# Nanobody mutations against an HMA2 domain-containing protein

The target is an HMA2 domain-containing protein.

Target sequence: MSLLKSLIPAKTKANYIVSQVEVASLIPGRLRVICKALKTDADLRRQVEEQLQSVGAISSYKINDITGSVLIHYETEKVSKDKFLTELLLLAHEKLHKARA

Starting nanobody, numbered sequentially rather than by an antibody scheme: QVQLVESGGGSVQAGGSLRLSCAASGSTGSIVPTGWYRQAPGKQRELVAAISSSSSTNYADFVKGRFTISRDNAKNTVYLQMNSLKPEDTAVYYCKAFVEPKRSSSSVEAYWGQGTQVTVSS

Co-folded model of the target and the binder:
Amino acid sequence: MSLLKSLIPAKTKANYIVSQVEVASLIPGRLRVICKALKTDADLRRQVEEQLQSVGAISSYKINDITGSVLIHYETEKVSKDKFLTELLLLAHEKLHKARA
Amino acid sequence: QVQLVESGGGSVQAGGSLRLSCAASGSTGSIVPTGWYRQAPGKQRELVAAISSSSSTNYADFVKGRFTISRDNAKNTVYLQMNSLKPEDTAVYYCKAFVEPKRSSSSVEAYWGQGTQVTVSS
Repeated sequence: MSLLKSLIPAKTKANYIVSQVEVASLIPGRLRVICKALKTDADLRRQVEEQLQSVGAISSYKINDITGSVLIHYETEKVSKDKFLTELLLLAHEKLHKARA
Repeated sequence: QVQLVESGGGSVQAGGSLRLSCAASGSTGSIVPTGWYRQAPGKQRELVAAISSSSSTNYADFVKGRFTISRDNAKNTVYLQMNSLKPEDTAVYYCKAFVEPKRSSSSVEAYWGQGTQVTVSS
């Protein structure tokens, strides 16, 4: 029985995820990241989908196995109610702007 | 075309039990019901319980062991067993599902049911 998912702090989980991806774009309501491991790792794809599906503010997503692209649409007014998504978006924003600075 | 049909709502006295069901139908894609949310008048919709494809569960703090989420994969149905109900549990309960498209290049989209009313009287 795996219960560890609920024990991992949202900030720690978000930090790990952002460290594993390139942030391709971020605008209000839409995040695109590139994770090349998704091209070859079916178990990782399953884990990513489970994580995305657990987030109430996410309205749709698309995973491209050929390129490793993950496109995420979310409801901006609901972000503050989800600690994981809040941290993920903050870290993604920082990473994107750091890459441009 | 995807429909999520909630059932099992109704009125019950405090301390009573209800079992909600959410069945997905009408879709040509794969459907994964993932959880239950509720919305009381004048409040924002909030998570009650979620269940992953591996049957890992996650509950809101206010549940405190009173509710149990489960899934029947053969029926594409998710259940919420609600015990020890309190007047504070009065709300419209919604289920959420993600529908995988037949084409892998299309987005996986979230769908919500129409809601089922739960009323708990003191």

All structures and binding outcomes here are computed predictions, with no affinity measurements behind them.

## CDR3 and CDR1 around the target strand

Design 1 introduces S106W in CDR3, where the serine grazes target K62. The modelled interaction gets much weaker than with the starting nanobody, the initial baseline. No reliable binding arrangement emerges, possibly because tryptophan is too bulky here.

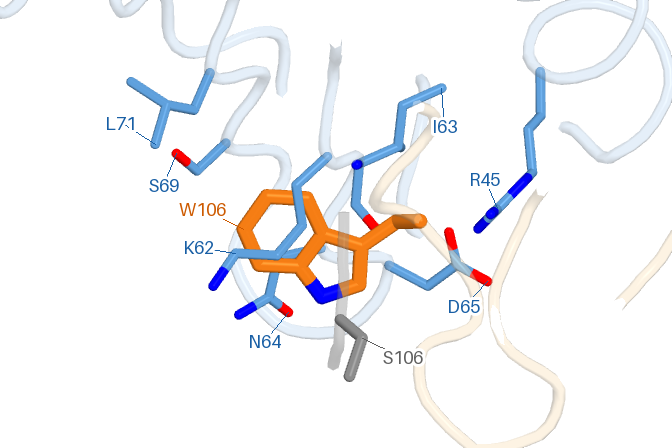
S106W, overlaid on the baseline pose, near target K62, I63 and N64, with the old side chain gray, the new one orange and target residues blue. Dashes in these pictures mark polar contacts in a single prediction; only those that persist from model to model count as bonds in the text.

Design 2 combines V32E in CDR1 with V108I in CDR3. Binder V32 brushes target Q53, while V108 rests against target Y61 and hydrogen-bonds to it, backbone to backbone. The pair is expected to hurt. I108 keeps both interactions and E32 finds no steady partner, so the contacts leave the decline unexplained.

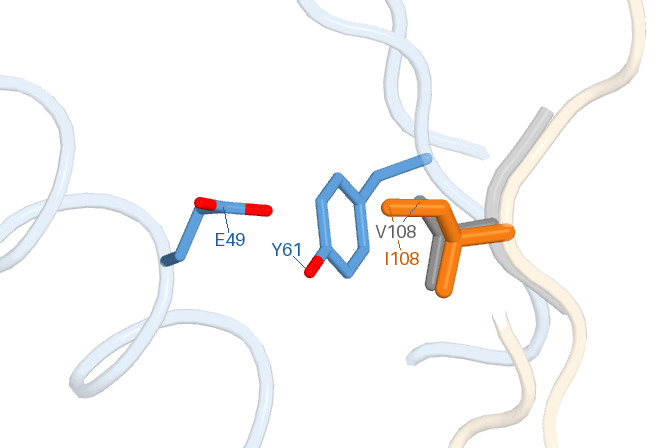
V108I with target E49 and Y61.

Design 3 carries S107D, at a serine that skims target strand residues S60, Y61 and K62. By the model, it is less likely to bind. Its placement is uncertain, leaving no contacts to interpret.

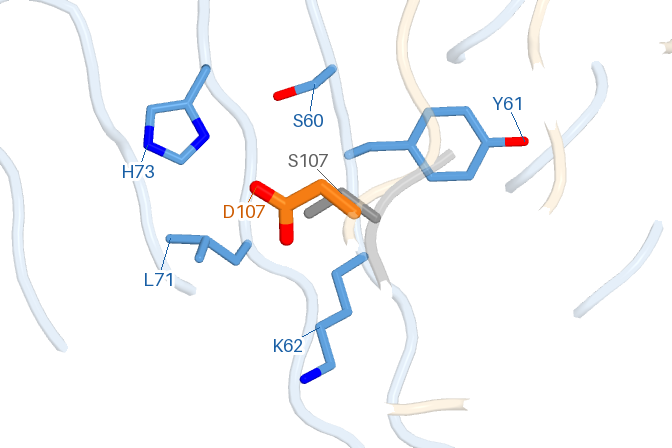
S107D with target S60, Y61, K62 and H73.

Design 4 makes S106D, replacing the serine near target K62. Predicted binding is essentially unchanged. Aspartate also only grazes the lysine, suggesting that a small side chain fits but gains little from the opposite charge nearby.

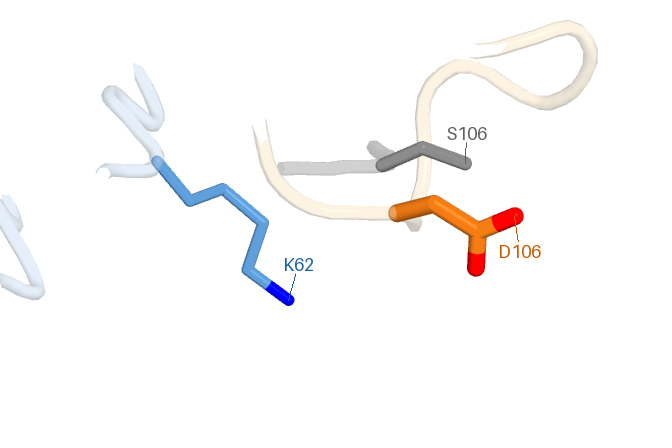
S106D with target K62.

Design 5 introduces A110Y, where the alanine sits against target S59 and shares a backbone hydrogen bond with it. This is expected to hurt greatly. The nanobody can no longer be placed reliably; the closely paired backbones probably leave no room for a ring.

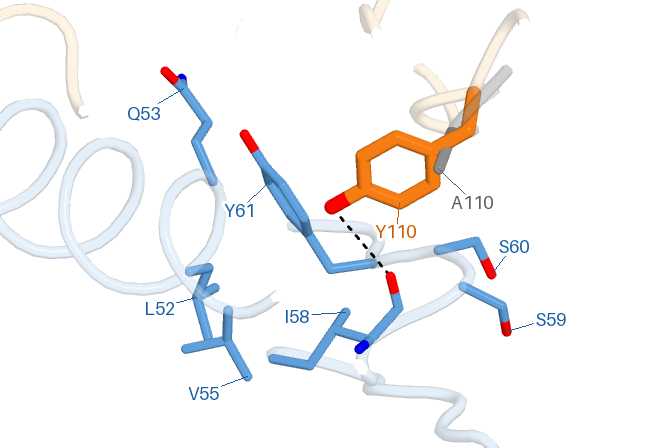
A110Y with target I58, S59, S60 and Y61.

## CDR1 and the target helix

Design 6 pairs T34N with E109S. Binder T34 leans on target helix residue Q53, and E109 lightly contacts target S59 and S60. The modelled interaction stays about level. N34 hydrogen-bonds to Q53 and S109 remains peripheral, apparently an even exchange.

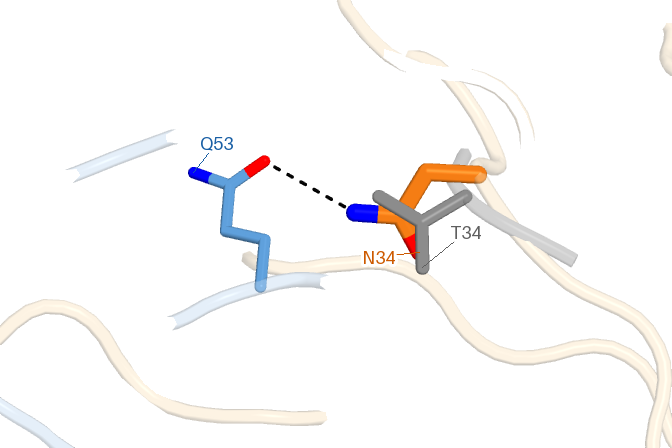
T34N with target Q53.

Design 7 makes P33Y, at a CDR1 proline with no consistent target contact. The modelled interaction gets much stronger, and this design becomes the baseline. Y33 lies against target Q53 and S54 and hydrogen-bonds to the Q53 backbone. Meanwhile, binder T34 loses its contact with Q53, and binder E100 no longer sits close to the like-charged target E49. The ring probably helps by covering helix surface that proline leaves unused, perhaps aided by reduced repulsion.

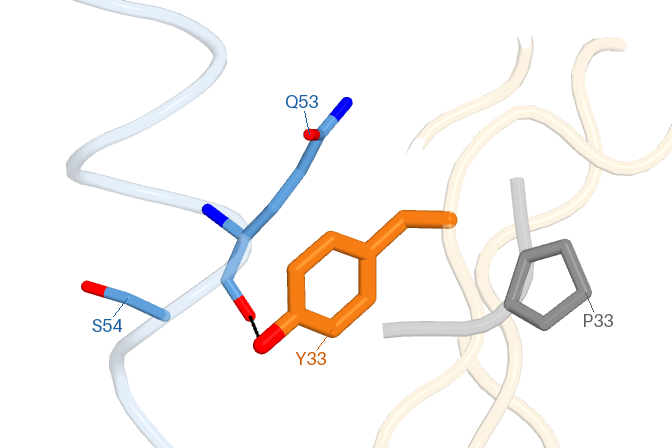
P33Y with target Q53 and S54.

## Along CDR3

Design 8 adds E109I, at the glutamate skirting target S59 and S60. Predicted binding matches the new baseline fairly closely. I109 settles against S60, but the binder loses the Y33 hydrogen bond and the contact between its Y37 and target G56, which may cancel any benefit.

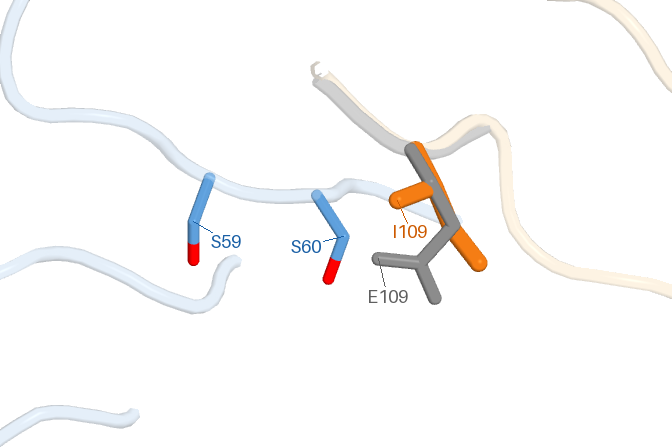
E109I with target S59 and S60.

Design 9 repeats S107D, now alongside Y33, at the serine bordering target S60, Y61 and K62. The mutation is expected to hurt. D107 makes only glancing contacts with these residues and target H73, and the Y33 hydrogen bond disappears. The short carboxylate may give up some water without finding a good partner.

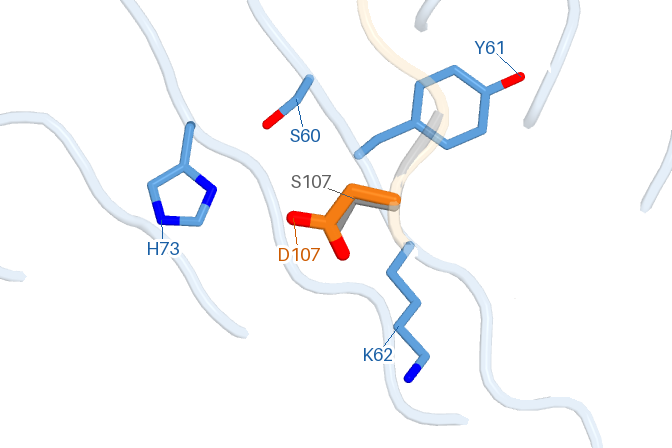
S107D with target S60, Y61, K62 and H73.

Design 10 joins S106W and A110H, replacing the serine near target K62 and the alanine paired with target S59. It is far less likely to bind, by the model. No dependable arrangement is found. Crowding is plausible at both sites, although S106W is very damaging alone in design 1, so the histidine's share is unknown.

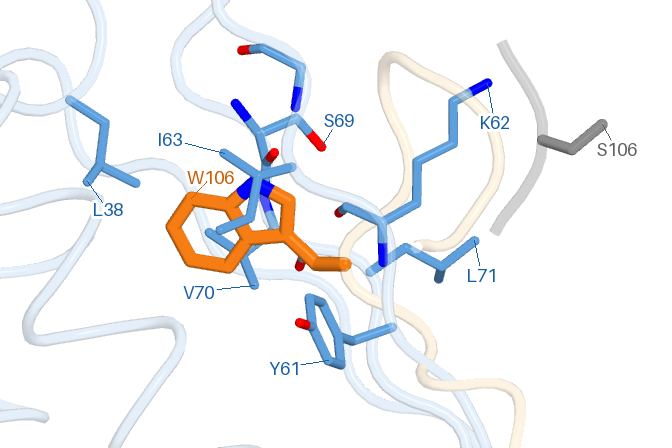
S106W, overlaid on the baseline pose, near target Y61, K62, I63 and N64.

Design 11 combines E100R and S106G. In the baseline, binder E100 has no steady partner and S106 grazes target K62. The pair is expected to help, and both mutations join P33Y in the baseline. R100 forms a salt bridge with target E49, while G106 stays in faint contact with K62. The gain comes despite losing the Y33 hydrogen bond and the contact of binder Y37 with target G56. Charge complementarity is a likely reason, but neither mutation is tested alone.

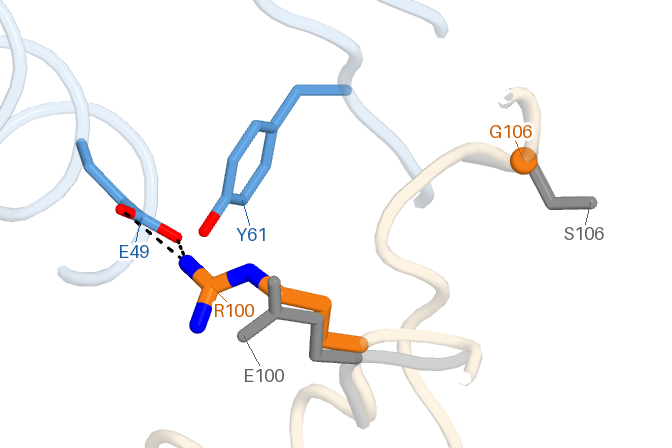
E100R and S106G with target E49 and Y61.

## The CDR1 and CDR2 margins

Design 12 carries V32E and, in CDR2, N58D. Binder V32 now brushes target E49, Q53 and Y61, while binder N58 has no regular contact. The modelled interaction gets weaker. Yet E32 rests against and hydrogen-bonds to Q53, D58 meets target L4, and Y33 gains a backbone hydrogen bond with Q53. Added contacts evidently need not improve a prediction.

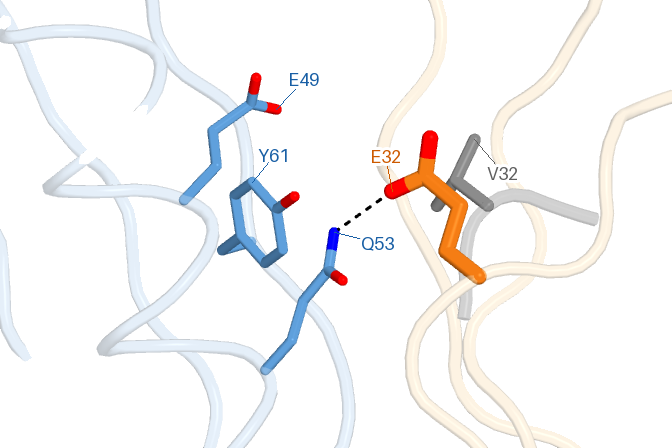
V32E with target E49, Q53 and Y61.

Design 13 couples V32E with the reversion G106S, changing that same valine and the glycine near target K62. The model rates it less likely to bind. E32 only skims target Q53. S106 sits against K62 and makes a backbone hydrogen bond with target I63, but binder S105 loses its backbone bond to K62, and binder Q44 leaves target K81. This design cannot separate the two mutations' effects.

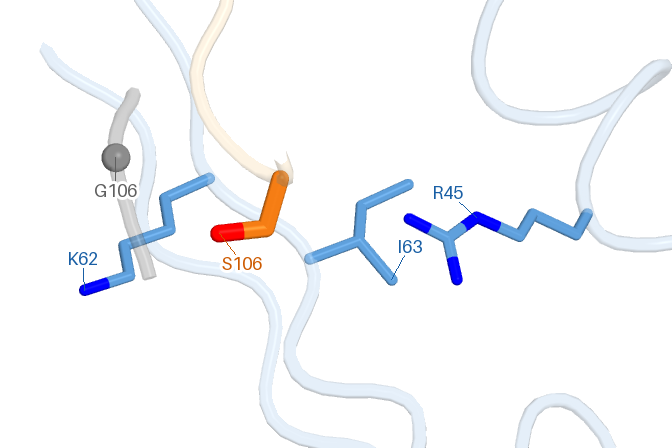
G106S with target R45, K62 and I63, the baseline binder overlaid on the new pose.

Design 14 isolates V32E, at the valine bordering target E49, Q53 and Y61. Predicted binding weakens. E32 retains just a faint contact with Q53. An acid may be unwelcome so near E49, or valine's nonpolar surface may be missed; either could contribute to the decline in every design carrying V32E.

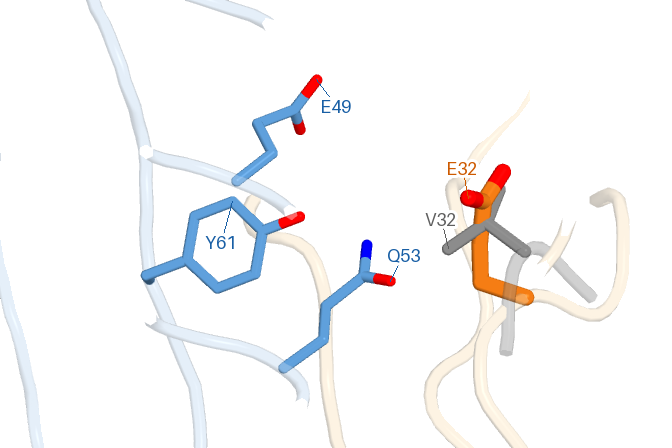
V32E with target E49, Q53 and Y61.

Design 15 isolates N58D, at the binder asparagine lacking a steady partner. It is expected neither to help nor to hurt. D58 just reaches target K5, probably too loosely to matter, which points to V32E as the liability in design 12.

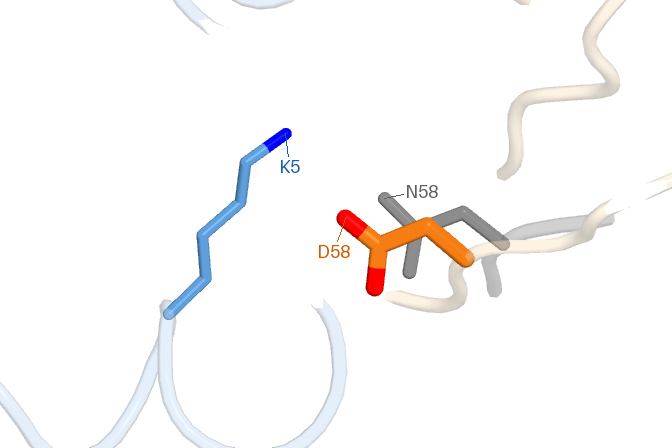
N58D with target K5.

## The CDR3 tip and the target strand

Design 16 introduces S107E, where serine skims target S60, Y61 and K62. The modelled interaction holds roughly steady. E107 hydrogen-bonds to target S60 and H73 and lies against S60 and Y61, while the backbone bond to K62 shifts from binder S105 to S104. Glutamate's extra length may let it reach partners that aspartate cannot, offsetting the cost of placing a charge here.

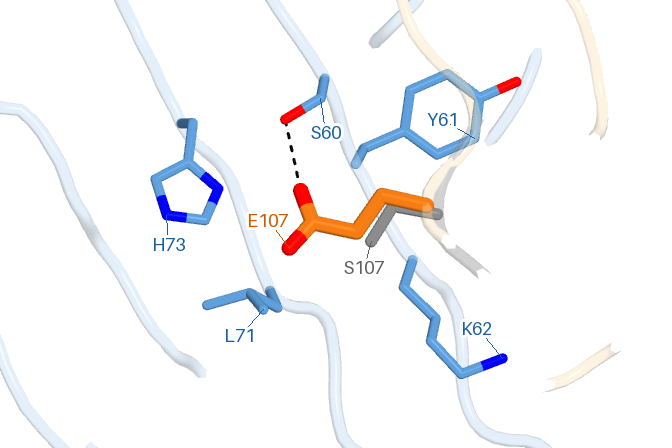
S107E with target S60, Y61, K62 and H73.

Design 17 pairs S105D with E109Y. Binder S105 has a backbone hydrogen bond with target K62, and E109 now rests on target S60. By the model, it is about as likely to bind as the baseline. D105 keeps the bond and adds close contact and a salt bridge with K62, and Y109 stays against S60. The bridge may be too exposed to water to add much, or the mutations may offset each other.

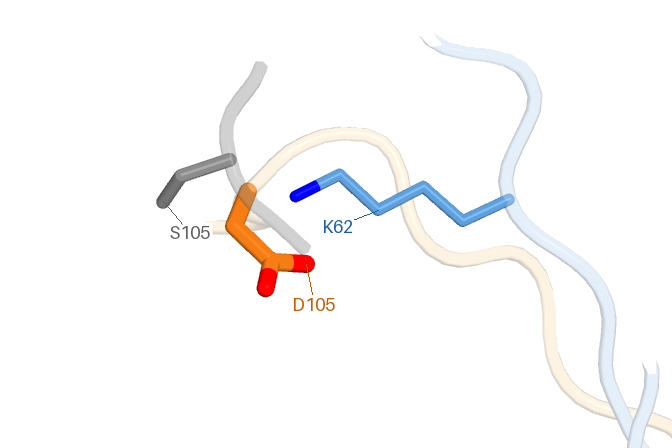
S105D with target K62.

Design 18 makes G106I, at the glycine grazing target K62. The modelled interaction gets weaker. I106 presses against target K62 and N64, but binder S105 loses its backbone bond to K62. As with tryptophan, a bulky nonpolar side chain probably disturbs the loop's fit.

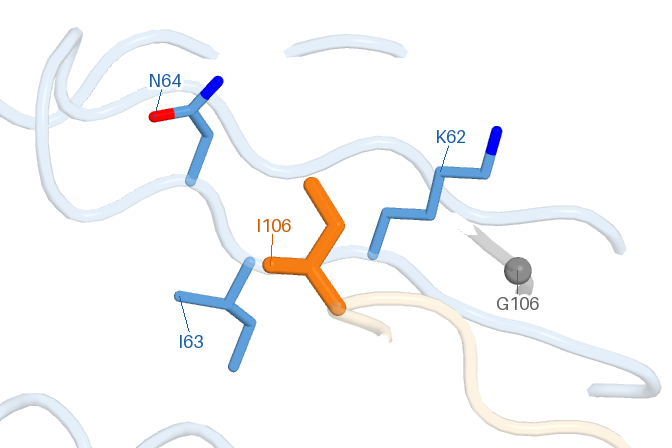
G106I with target K62, I63 and N64, the baseline binder overlaid on the new pose.

## The interface as a whole

The best overall is design 11, which carries P33Y, E100R and S106G and is far more likely to bind than the starting nanobody, by the model.

Final sequence: QVQLVESGGGSVQAGGSLRLSCAASGSTGSIVYTGWYRQAPGKQRELVAAISSSSSTNYADFVKGRFTISRDNAKNTVYLQMNSLKPEDTAVYYCKAFVRPKRSSGSVEAYWGQGTQVTVSS

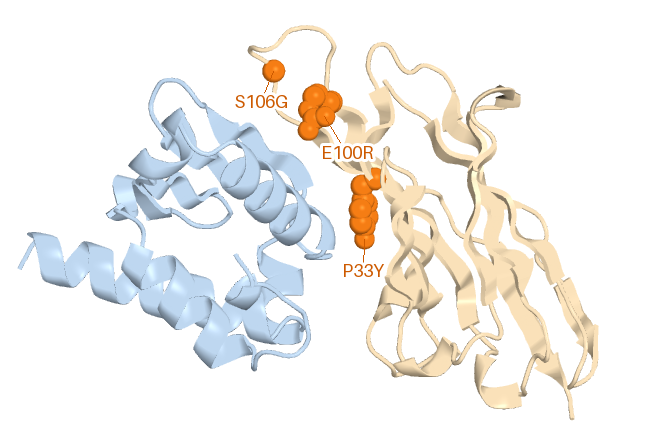
The final complex, with the target pale blue, the binder pale orange and side chains that differ from the start as orange spheres.

In this confidently modelled interface, CDR3 runs along the target strand, with binder V108 and A110 pairing backbones with target Y61 and S59. Binder K96 hydrogen-bonds to the backbone of target V55, G56 and I58, and the ring of binder F98 lies against target Q53, I58 and Y61; neither position is varied. Binder S105, E109 and Q44 add contacts with target K62, S60 and K81, respectively. Binder R45 remains near target K78, an untested possible repulsion.

The predictions favor keeping this core and placing tyrosine at binder position 33, against the target helix. They also favor arginine at binder position 100, opposite target E49, together with glycine at 106. They disfavor bulky side chains at binder positions 106 and 110, glutamate at 32 and aspartate at 107. The substitutions tried at binder positions 34, 58, 105 and 109 bring no clear predicted gain, even where they add a hydrogen bond or a salt bridge.